The starting design was a 93-residue helical minibinder directed at a plasmid stabilization system protein from Methanomicrobiales. Nothing here rests on measurement: every structure and every outcome was predicted.

Here is the target: MYTVQLTRRAEKDLLDLPKKDARRIRAALNELAAEQNPQSCVKKLKGHEQVPLFSLGIGTYRAILTIENGIFVIFVITIDHRGPVYRNV

And here is the starting binder: GIPVAKMVDLYLMIMLNKMAKAGLYSRESLLKVREKFMKKVEKMSLKKQKKILKEFKKFFRRITKGEKEFKKTGSKKLLKKESKKFLKYLEKQ

Backbone model:
């Protein structure tokens, strides 16, 4: 099982949301962490990052995250509103 | 894309978690290291943040290699060596 850790920015993003939305997002992240293969449940983002980035859609929100399989941790980088185009991620 | 400071925090979190998972340092002490360093990063210029990120990427490769050696052989020697260098680097910034 994976654990979820949020960056300082992701923590702030959640605190800025309505409580109902924050609970929904936390629940979705916990469900992802419980998956046997979390990577199969997320969309890989394009980039040349040494650390691959993924997105998880939660209603009108999107969590940007990476999955570090070697230590079984999902690192959440940001949570924002879903846009029509996600460029330069 | 993702702001440089956020990527610095991400790389920092990953490396410190690898150290904690290997039992090299307590999670509590590494959390304090992360909080202290990121307060400094938030006050740094973009130019300085980019320099930090470039160095973090180099440390990440070496620490990840140390983690793989530990998992393969049981030896923490390389991981411990690179972790000490990394923590010293953080203190000097």
């Amino acid at each position: 099982m994976y654990t979820v850790q949020l960056t300082r920015r992701a923590e702030k993003d959640l605190l800025d949301l309505p409580k109902k939305d924050a609970r929904r997002i936390r629940a979705a992240l916990n469900e992802l962490a419980a998956e046997q293969n979390p990577q199969s449940c997320v969309k890989k983002l394009k980039g040349h990052e040494q650390v691959p980035l993924f997105s998880l859609g939660i209603g009108t929100y999107r969590a940007i995250l990476t999955i570090e399989n070697g230590i079984f941790v999902i690192f959440v980088i940001t949570i924002d509103h879903r846009g029509p185009v996600y460029r330069n991620v | 894309g993702i702001p440089v400071a956020k990527m610095v925090d991400l790389y920092l979190m990953i490396m410190l978690n690898k150290m904690a998972k290997a039992g090299l340092y307590s999670r509590e002490s590494l959390l304090k290291v992360r909080e202290k360093f990121m307060k400094k990063v938030e006050k740094m210029s973009l130019k300085k943040q980019k320099k930090i990120l470039k160095e973090f990427k180099k440390f990440f490769r070496r620490i990840t290699k140390g983690e793989k050696e530990f998992k393969k052989t049981g030896s923490k020697k390389l991981l411990k060596k690179e972790s000490k260098k990394f923590l010293k680097y953080l203190e000097k910034q």

The binder laid its first helix across the target's strands, with L10, M13 and I14 gathered around target F75. Its second helix passed target R8, and its third reached the target loops carrying Q50 and G70. We will compare each mutant with the baseline, meaning the best design up to that point. All mutations were in the binder.

## D to Y at position 9

Let's begin on the first helix, where binder D9 made a hydrogen bond to the backbone of target R8. With Y in its place, predicted affinity was far lower, and the starting design remained the baseline. The mutant could not be placed on the target with confidence. A bulky ring probably could not reproduce the short side chain's backbone bond.

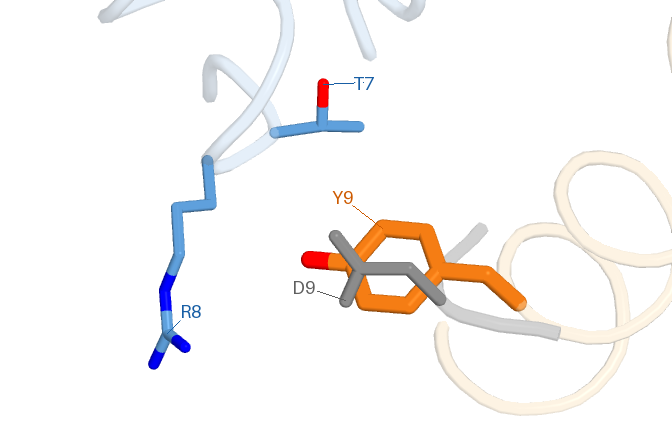
D to Y at position 9 beside target T7 and R8, with the old side chain gray, the new one orange and target residues blue. These views use one predicted model apiece and draw its polar contacts as dashes; the description keeps to bonds found in a majority of the models.

## R to K at position 61

Binder R61, on the third helix, only grazed target Q50. Exchanging it for K left predicted affinity about the same, and R stayed. The lysine was just as marginal to Q50, so keeping the charge at this peripheral site apparently changed little.

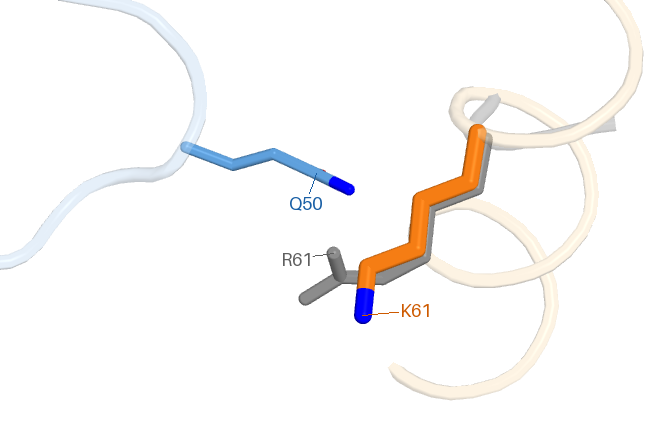
R to K at position 61, shown with target Q50.

## Y to R at position 11

Back on the first helix, binder Y11 rested against target Q50 and V51 and hydrogen-bonded to Q50. The R mutant underperformed by a wide margin in silico and was dropped. No reliable binding arrangement emerged. A flexible, charged side chain was presumably a poor substitute for a ring that could cover valine while offering a hydroxyl.

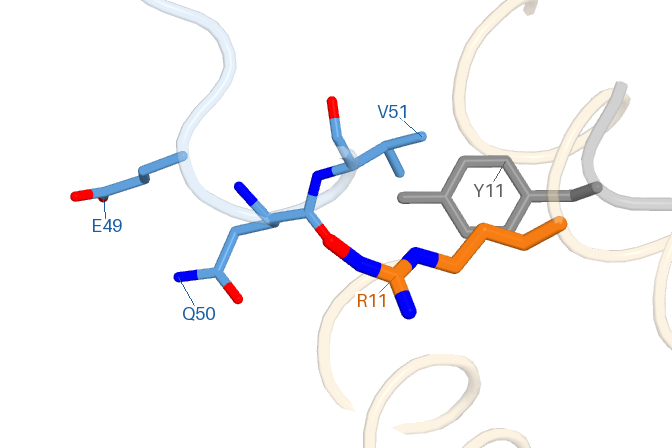
Y to R at position 11, near target E49, Q50 and V51.

## K to Y at position 21

Farther along that helix, binder K21 leaned on target I71. With Y here, the mutant outperformed the starting design in silico and became the baseline. The partner was still I71, so the likely gain was in the quality of the contact, a broad ring suiting isoleucine better than a mobile lysine did.

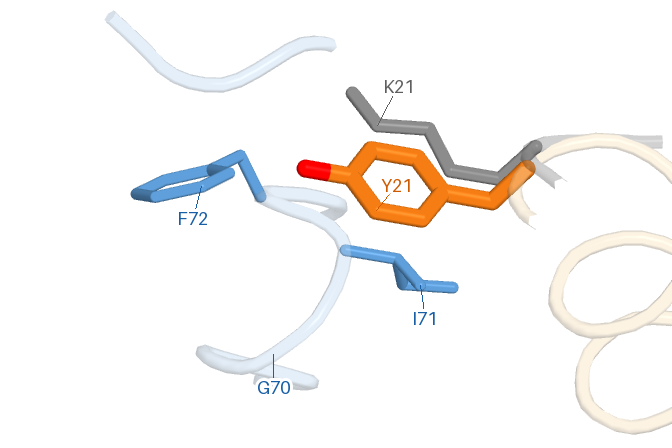
K to Y at position 21, beside target G70, I71 and F72.

## F to G at position 60

Binder F60, on the third helix, lay against target Q50 and V51, and mutation to G removed its side chain altogether. Predicted affinity hardly moved, and the baseline kept F.

G60 only brushed Q50. Binder Y11 lost its hydrogen bond to that residue, and binder I14 lost touch with target V51. Meanwhile, binder R61 settled against target Q50 with a hydrogen bond, and binder M7 met target E49. Those gains may have offset the losses.

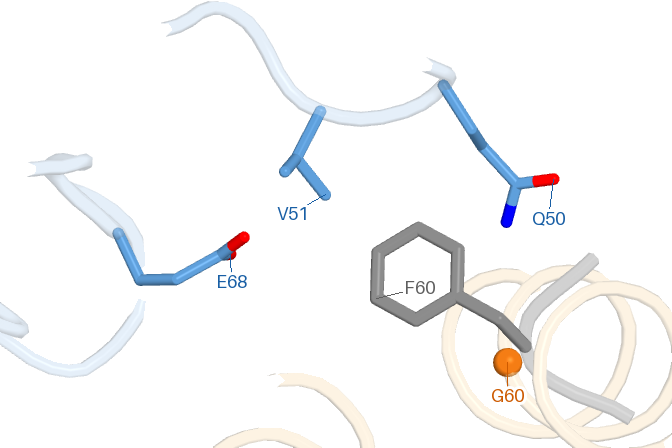
F to G at position 60, with target Q50, V51 and E68.

## Y to M at position 21

What about M in place of binder Y21, which sat against target I71? Predicted affinity was lower, so Y stayed. Methionine reached I71 as well, which suggests that hydrophobic character alone was not enough and that tyrosine's flat, rigid shape mattered.

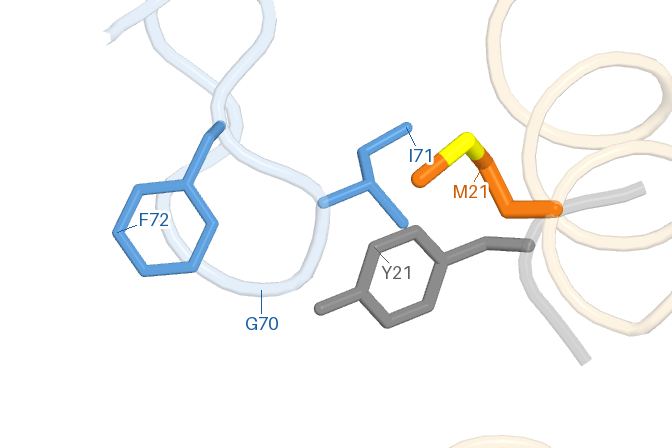
Y to M at position 21, alongside target G70, I71 and F72.

## K to I at position 18

Binder K18, on the first helix, formed a salt bridge with target E68 and touched target I71. The I mutant underperformed in silico and was set aside. It preserved the I71 contact but had no charge to offer E68, and the missing bridge was the likely cost.

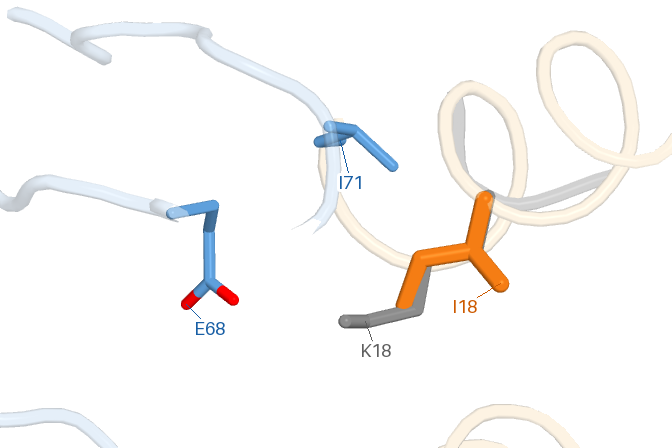
K to I at position 18, with target E68 and I71.

## L to A at position 10

Now to the middle of the interface, where binder L10 nestled against T66, F75 and I77 on the target's strands. Trimming it to A made predicted affinity far lower, and L was retained. The modelled complex was too uncertain to read contacts from, but a methyl group probably left this largely nonpolar patch unfilled.

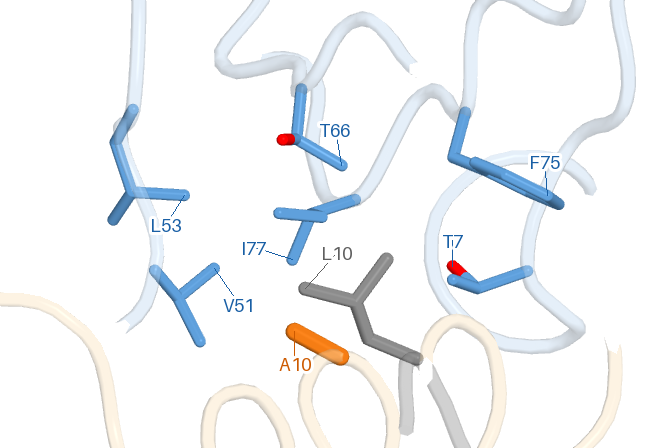
L to A at position 10, among target T7, V51, L53, T66, F75 and I77.

## L to F at position 10

The same binder leucine, seated on target T66, F75 and I77, was next changed to F. This mutant underperformed severely in silico, leaving the baseline as it was.

The ring kept those partners and added target V51 and L53, while binder M7 reached target I77. However, binder Y11 lost its hydrogen bond to target Q50, binder K6 left target T78, and binder E67 came near the like charge of target E68. The larger residue seems to have shifted the interface. Together with alanine, it suggests a site sized for leucine.

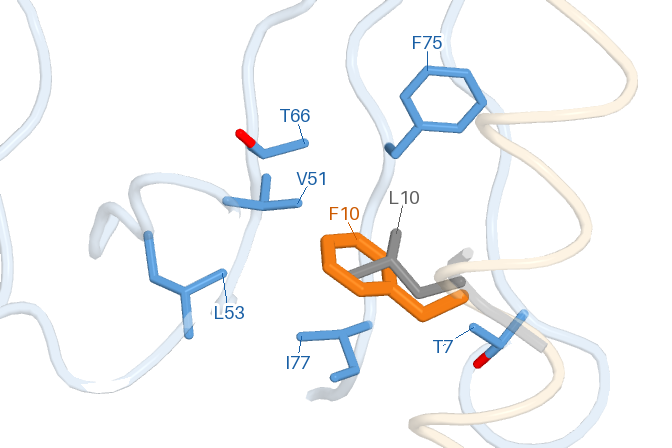
L to F at position 10, among target T7, V51, L53, T66, F75 and I77.

## N to E at position 17

Binder N17, on the first helix, hydrogen-bonded to target Q5 and lay against target F75. Predicted affinity was far lower with E, and the mutation was not kept. There was no dependable placement for this mutant. Glutamate is longer, lacks the amide's hydrogen bond donor and would bring a charge beside F75, any of which might have hurt.

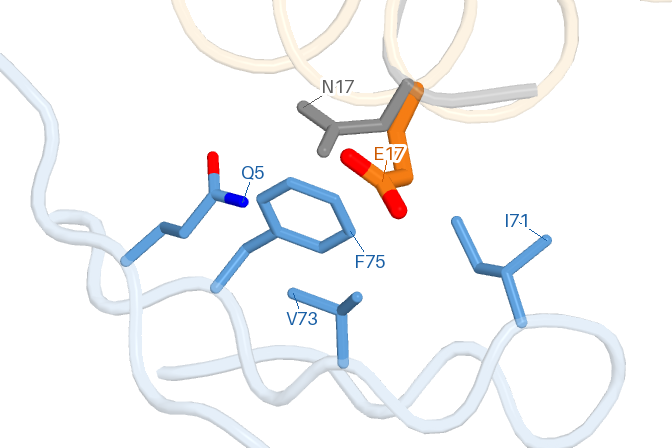
N to E at position 17, with the mutant overlaid on the earlier design's pose near target Q5, I71, V73 and F75.

## V to I at position 33

On the second helix, binder V33 had no consistent contact with the target. The I mutant performed on a par with the baseline in silico, and V remained. Isoleucine found no lasting partner either, so the extra carbon probably had little bearing on the interface.

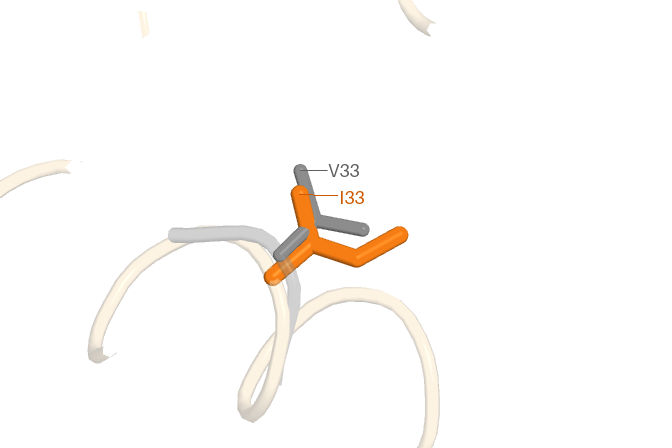
V to I at position 33, with no target residue near enough to be drawn.

## K to D at position 39

Binder K39, also on the second helix, made only glancing contact with target R8. Mutation to D reversed its charge. Predicted affinity was far higher, and this mutant, carrying Y21 and D39, became the baseline.

D39 formed a salt bridge with target R8, and binder E35 gained a backbone hydrogen bond with the same arginine. The likely explanation is that a positive charge near R8 had given way to an attractive partner, helping to hold it against the helix.

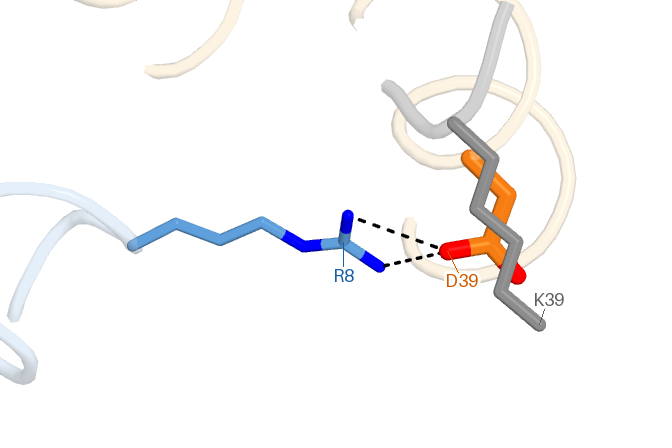
K to D at position 39, shown with target R8.

## E to Q at position 42

About a turn away, binder E42 also had a salt bridge with target R8. Substituting Q, similar in size but neutral, gave a mutant that underperformed in silico, so E stayed. Glutamine scarcely reached R8, suggesting that the charge mattered here even with D39 nearby.

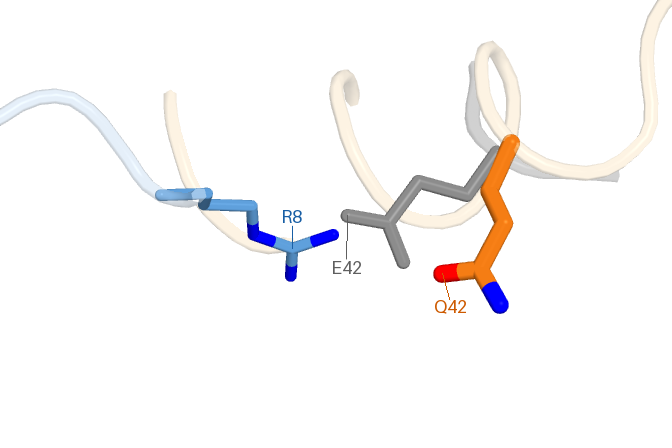
E to Q at position 42, shown with target R8.

## I to K at position 14

Binder I14, on the first helix, was tucked against target V51, E68 and F75. With K here, predicted affinity was far lower, and the baseline held. No trustworthy docked structure resulted. Lysine might in principle pair with E68, but burying its charge beside valine and phenylalanine probably cost more than that could repay.

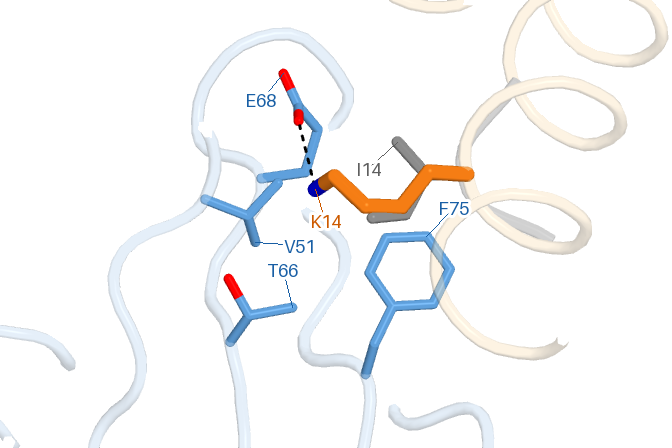
I to K at position 14, near target V51, T66, E68 and F75.

## E to I at position 67

On the third helix, binder E67 sat close to target E68, acid beside acid. The I mutant underperformed heavily in silico and was discarded. The like-charge pairing was gone, and isoleucine just skimmed target I71. These contacts do not explain so large a loss.

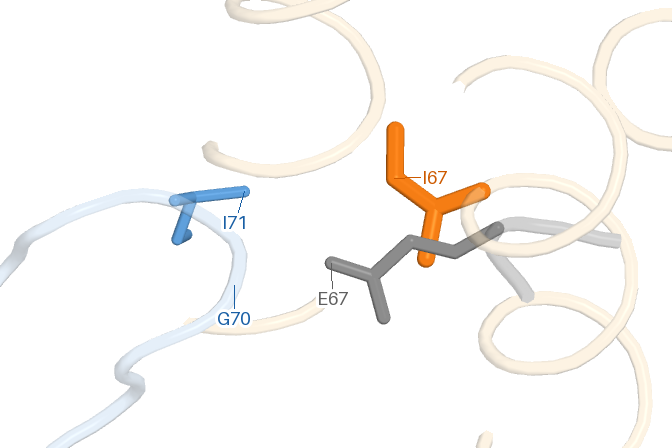
E to I at position 67, beside target G70 and I71.

## D to R at position 9

We return to binder D9, which in this baseline touched target T7 and hydrogen-bonded to the backbone of target R8. Changing it to R left predicted affinity far lower, and D was kept.

The new arginine still touched T7, but it lost the bond and put a positive charge near target R8. Binder M13 also lost target Q5 and L6, and binder E35 lost its backbone hydrogen bond with R8. As with tyrosine, a large residue apparently could not do the small acid's job, and repulsion probably added to the cost.

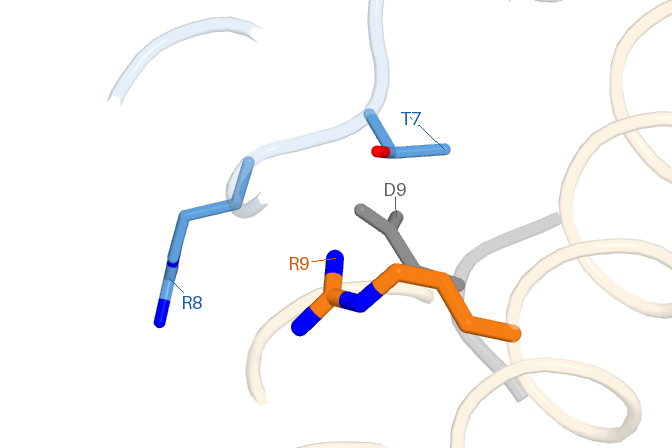
D to R at position 9, next to target T7 and R8.

## Y to W at position 21

By this point, binder Y21 lay against both I71 and F72 of the target. The mutant with the larger W ring greatly underperformed in silico, and tyrosine stayed. Tryptophan kept I71 but missed F72. Considering K, M and W together, this site seems to have favored tyrosine's particular shape over sheer bulk or hydrophobicity.

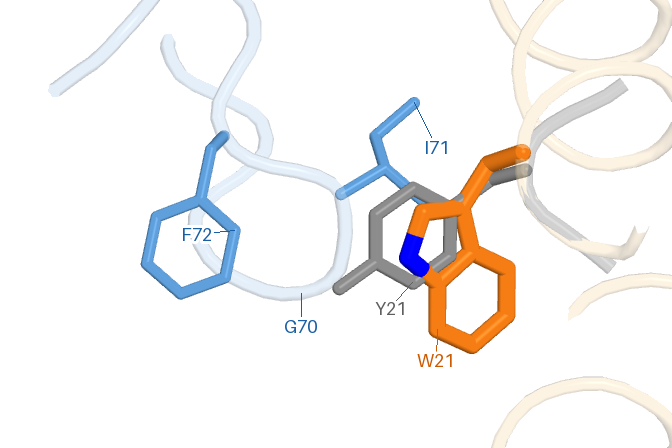
Y to W at position 21, with target G70, I71 and F72.

## K to T at position 6

Near the beginning of the first helix, binder K6 contacted target R9, I77 and T78. The T mutant outperformed the baseline in silico and replaced it. Threonine kept target R9 and I77 and exchanged T78 for T7. A short, neutral side chain plausibly fitted here without bringing a positive charge toward the target's arginine.

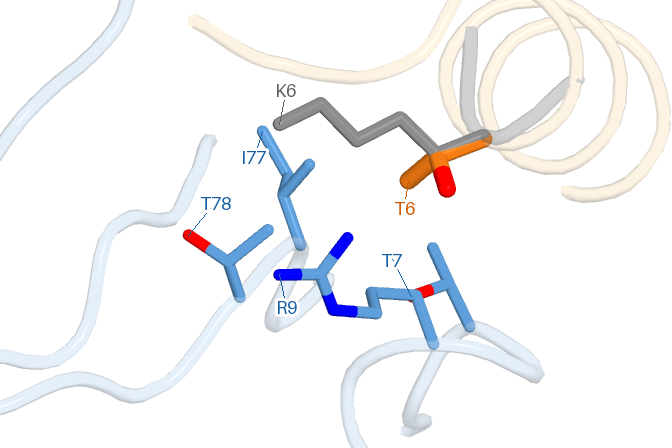
K to T at position 6, among target T7, R9, I77 and T78.

## The design as a whole

The best design in the series carried K to T at position 6, K to Y at position 21 and K to D at position 39. Its predicted affinity was far higher than that of the starting design, and its interface was modelled with confidence.

Here is its sequence: GIPVATMVDLYLMIMLNKMAYAGLYSRESLLKVREKFMDKVEKMSLKKQKKILKEFKKFFRRITKGEKEFKKTGSKKLLKKESKKFLKYLEKQ

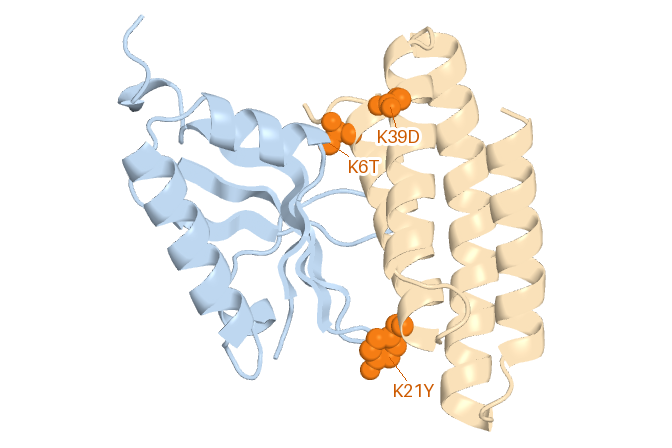
The whole final complex, with the target pale blue, the binder pale orange and the side chains that differ from the start as orange spheres.

So what does this target want from a binder? Over the target's strands around F75, the predictions favored well-fitted aliphatic side chains, binder L10 and I14, with M13 contacting the same patch though never varied. Around them, they favored specific polar partners: binder D9 for the backbone of target R8, Y11 for target Q50, N17 for target Q5 and K18 for target E68.

Toward the edges, the predictions favored acids at binder positions 39 and 42 facing target R8, a small neutral T at position 6 beside target R9, and Y at position 21 against target I71 and F72. They also preferred E to I at binder position 67, for unclear reasons, while positions 33, 60 and 61 tolerated the mutations tried.

The changes to avoid in the binder, by these predictions, were shrinking or enlarging L10, introducing charge at positions 11, 14 or 17, putting bulky residues at position 9, exchanging Y21 for M or W, giving up the salt bridges, and bringing positive charge toward target R8 and R9.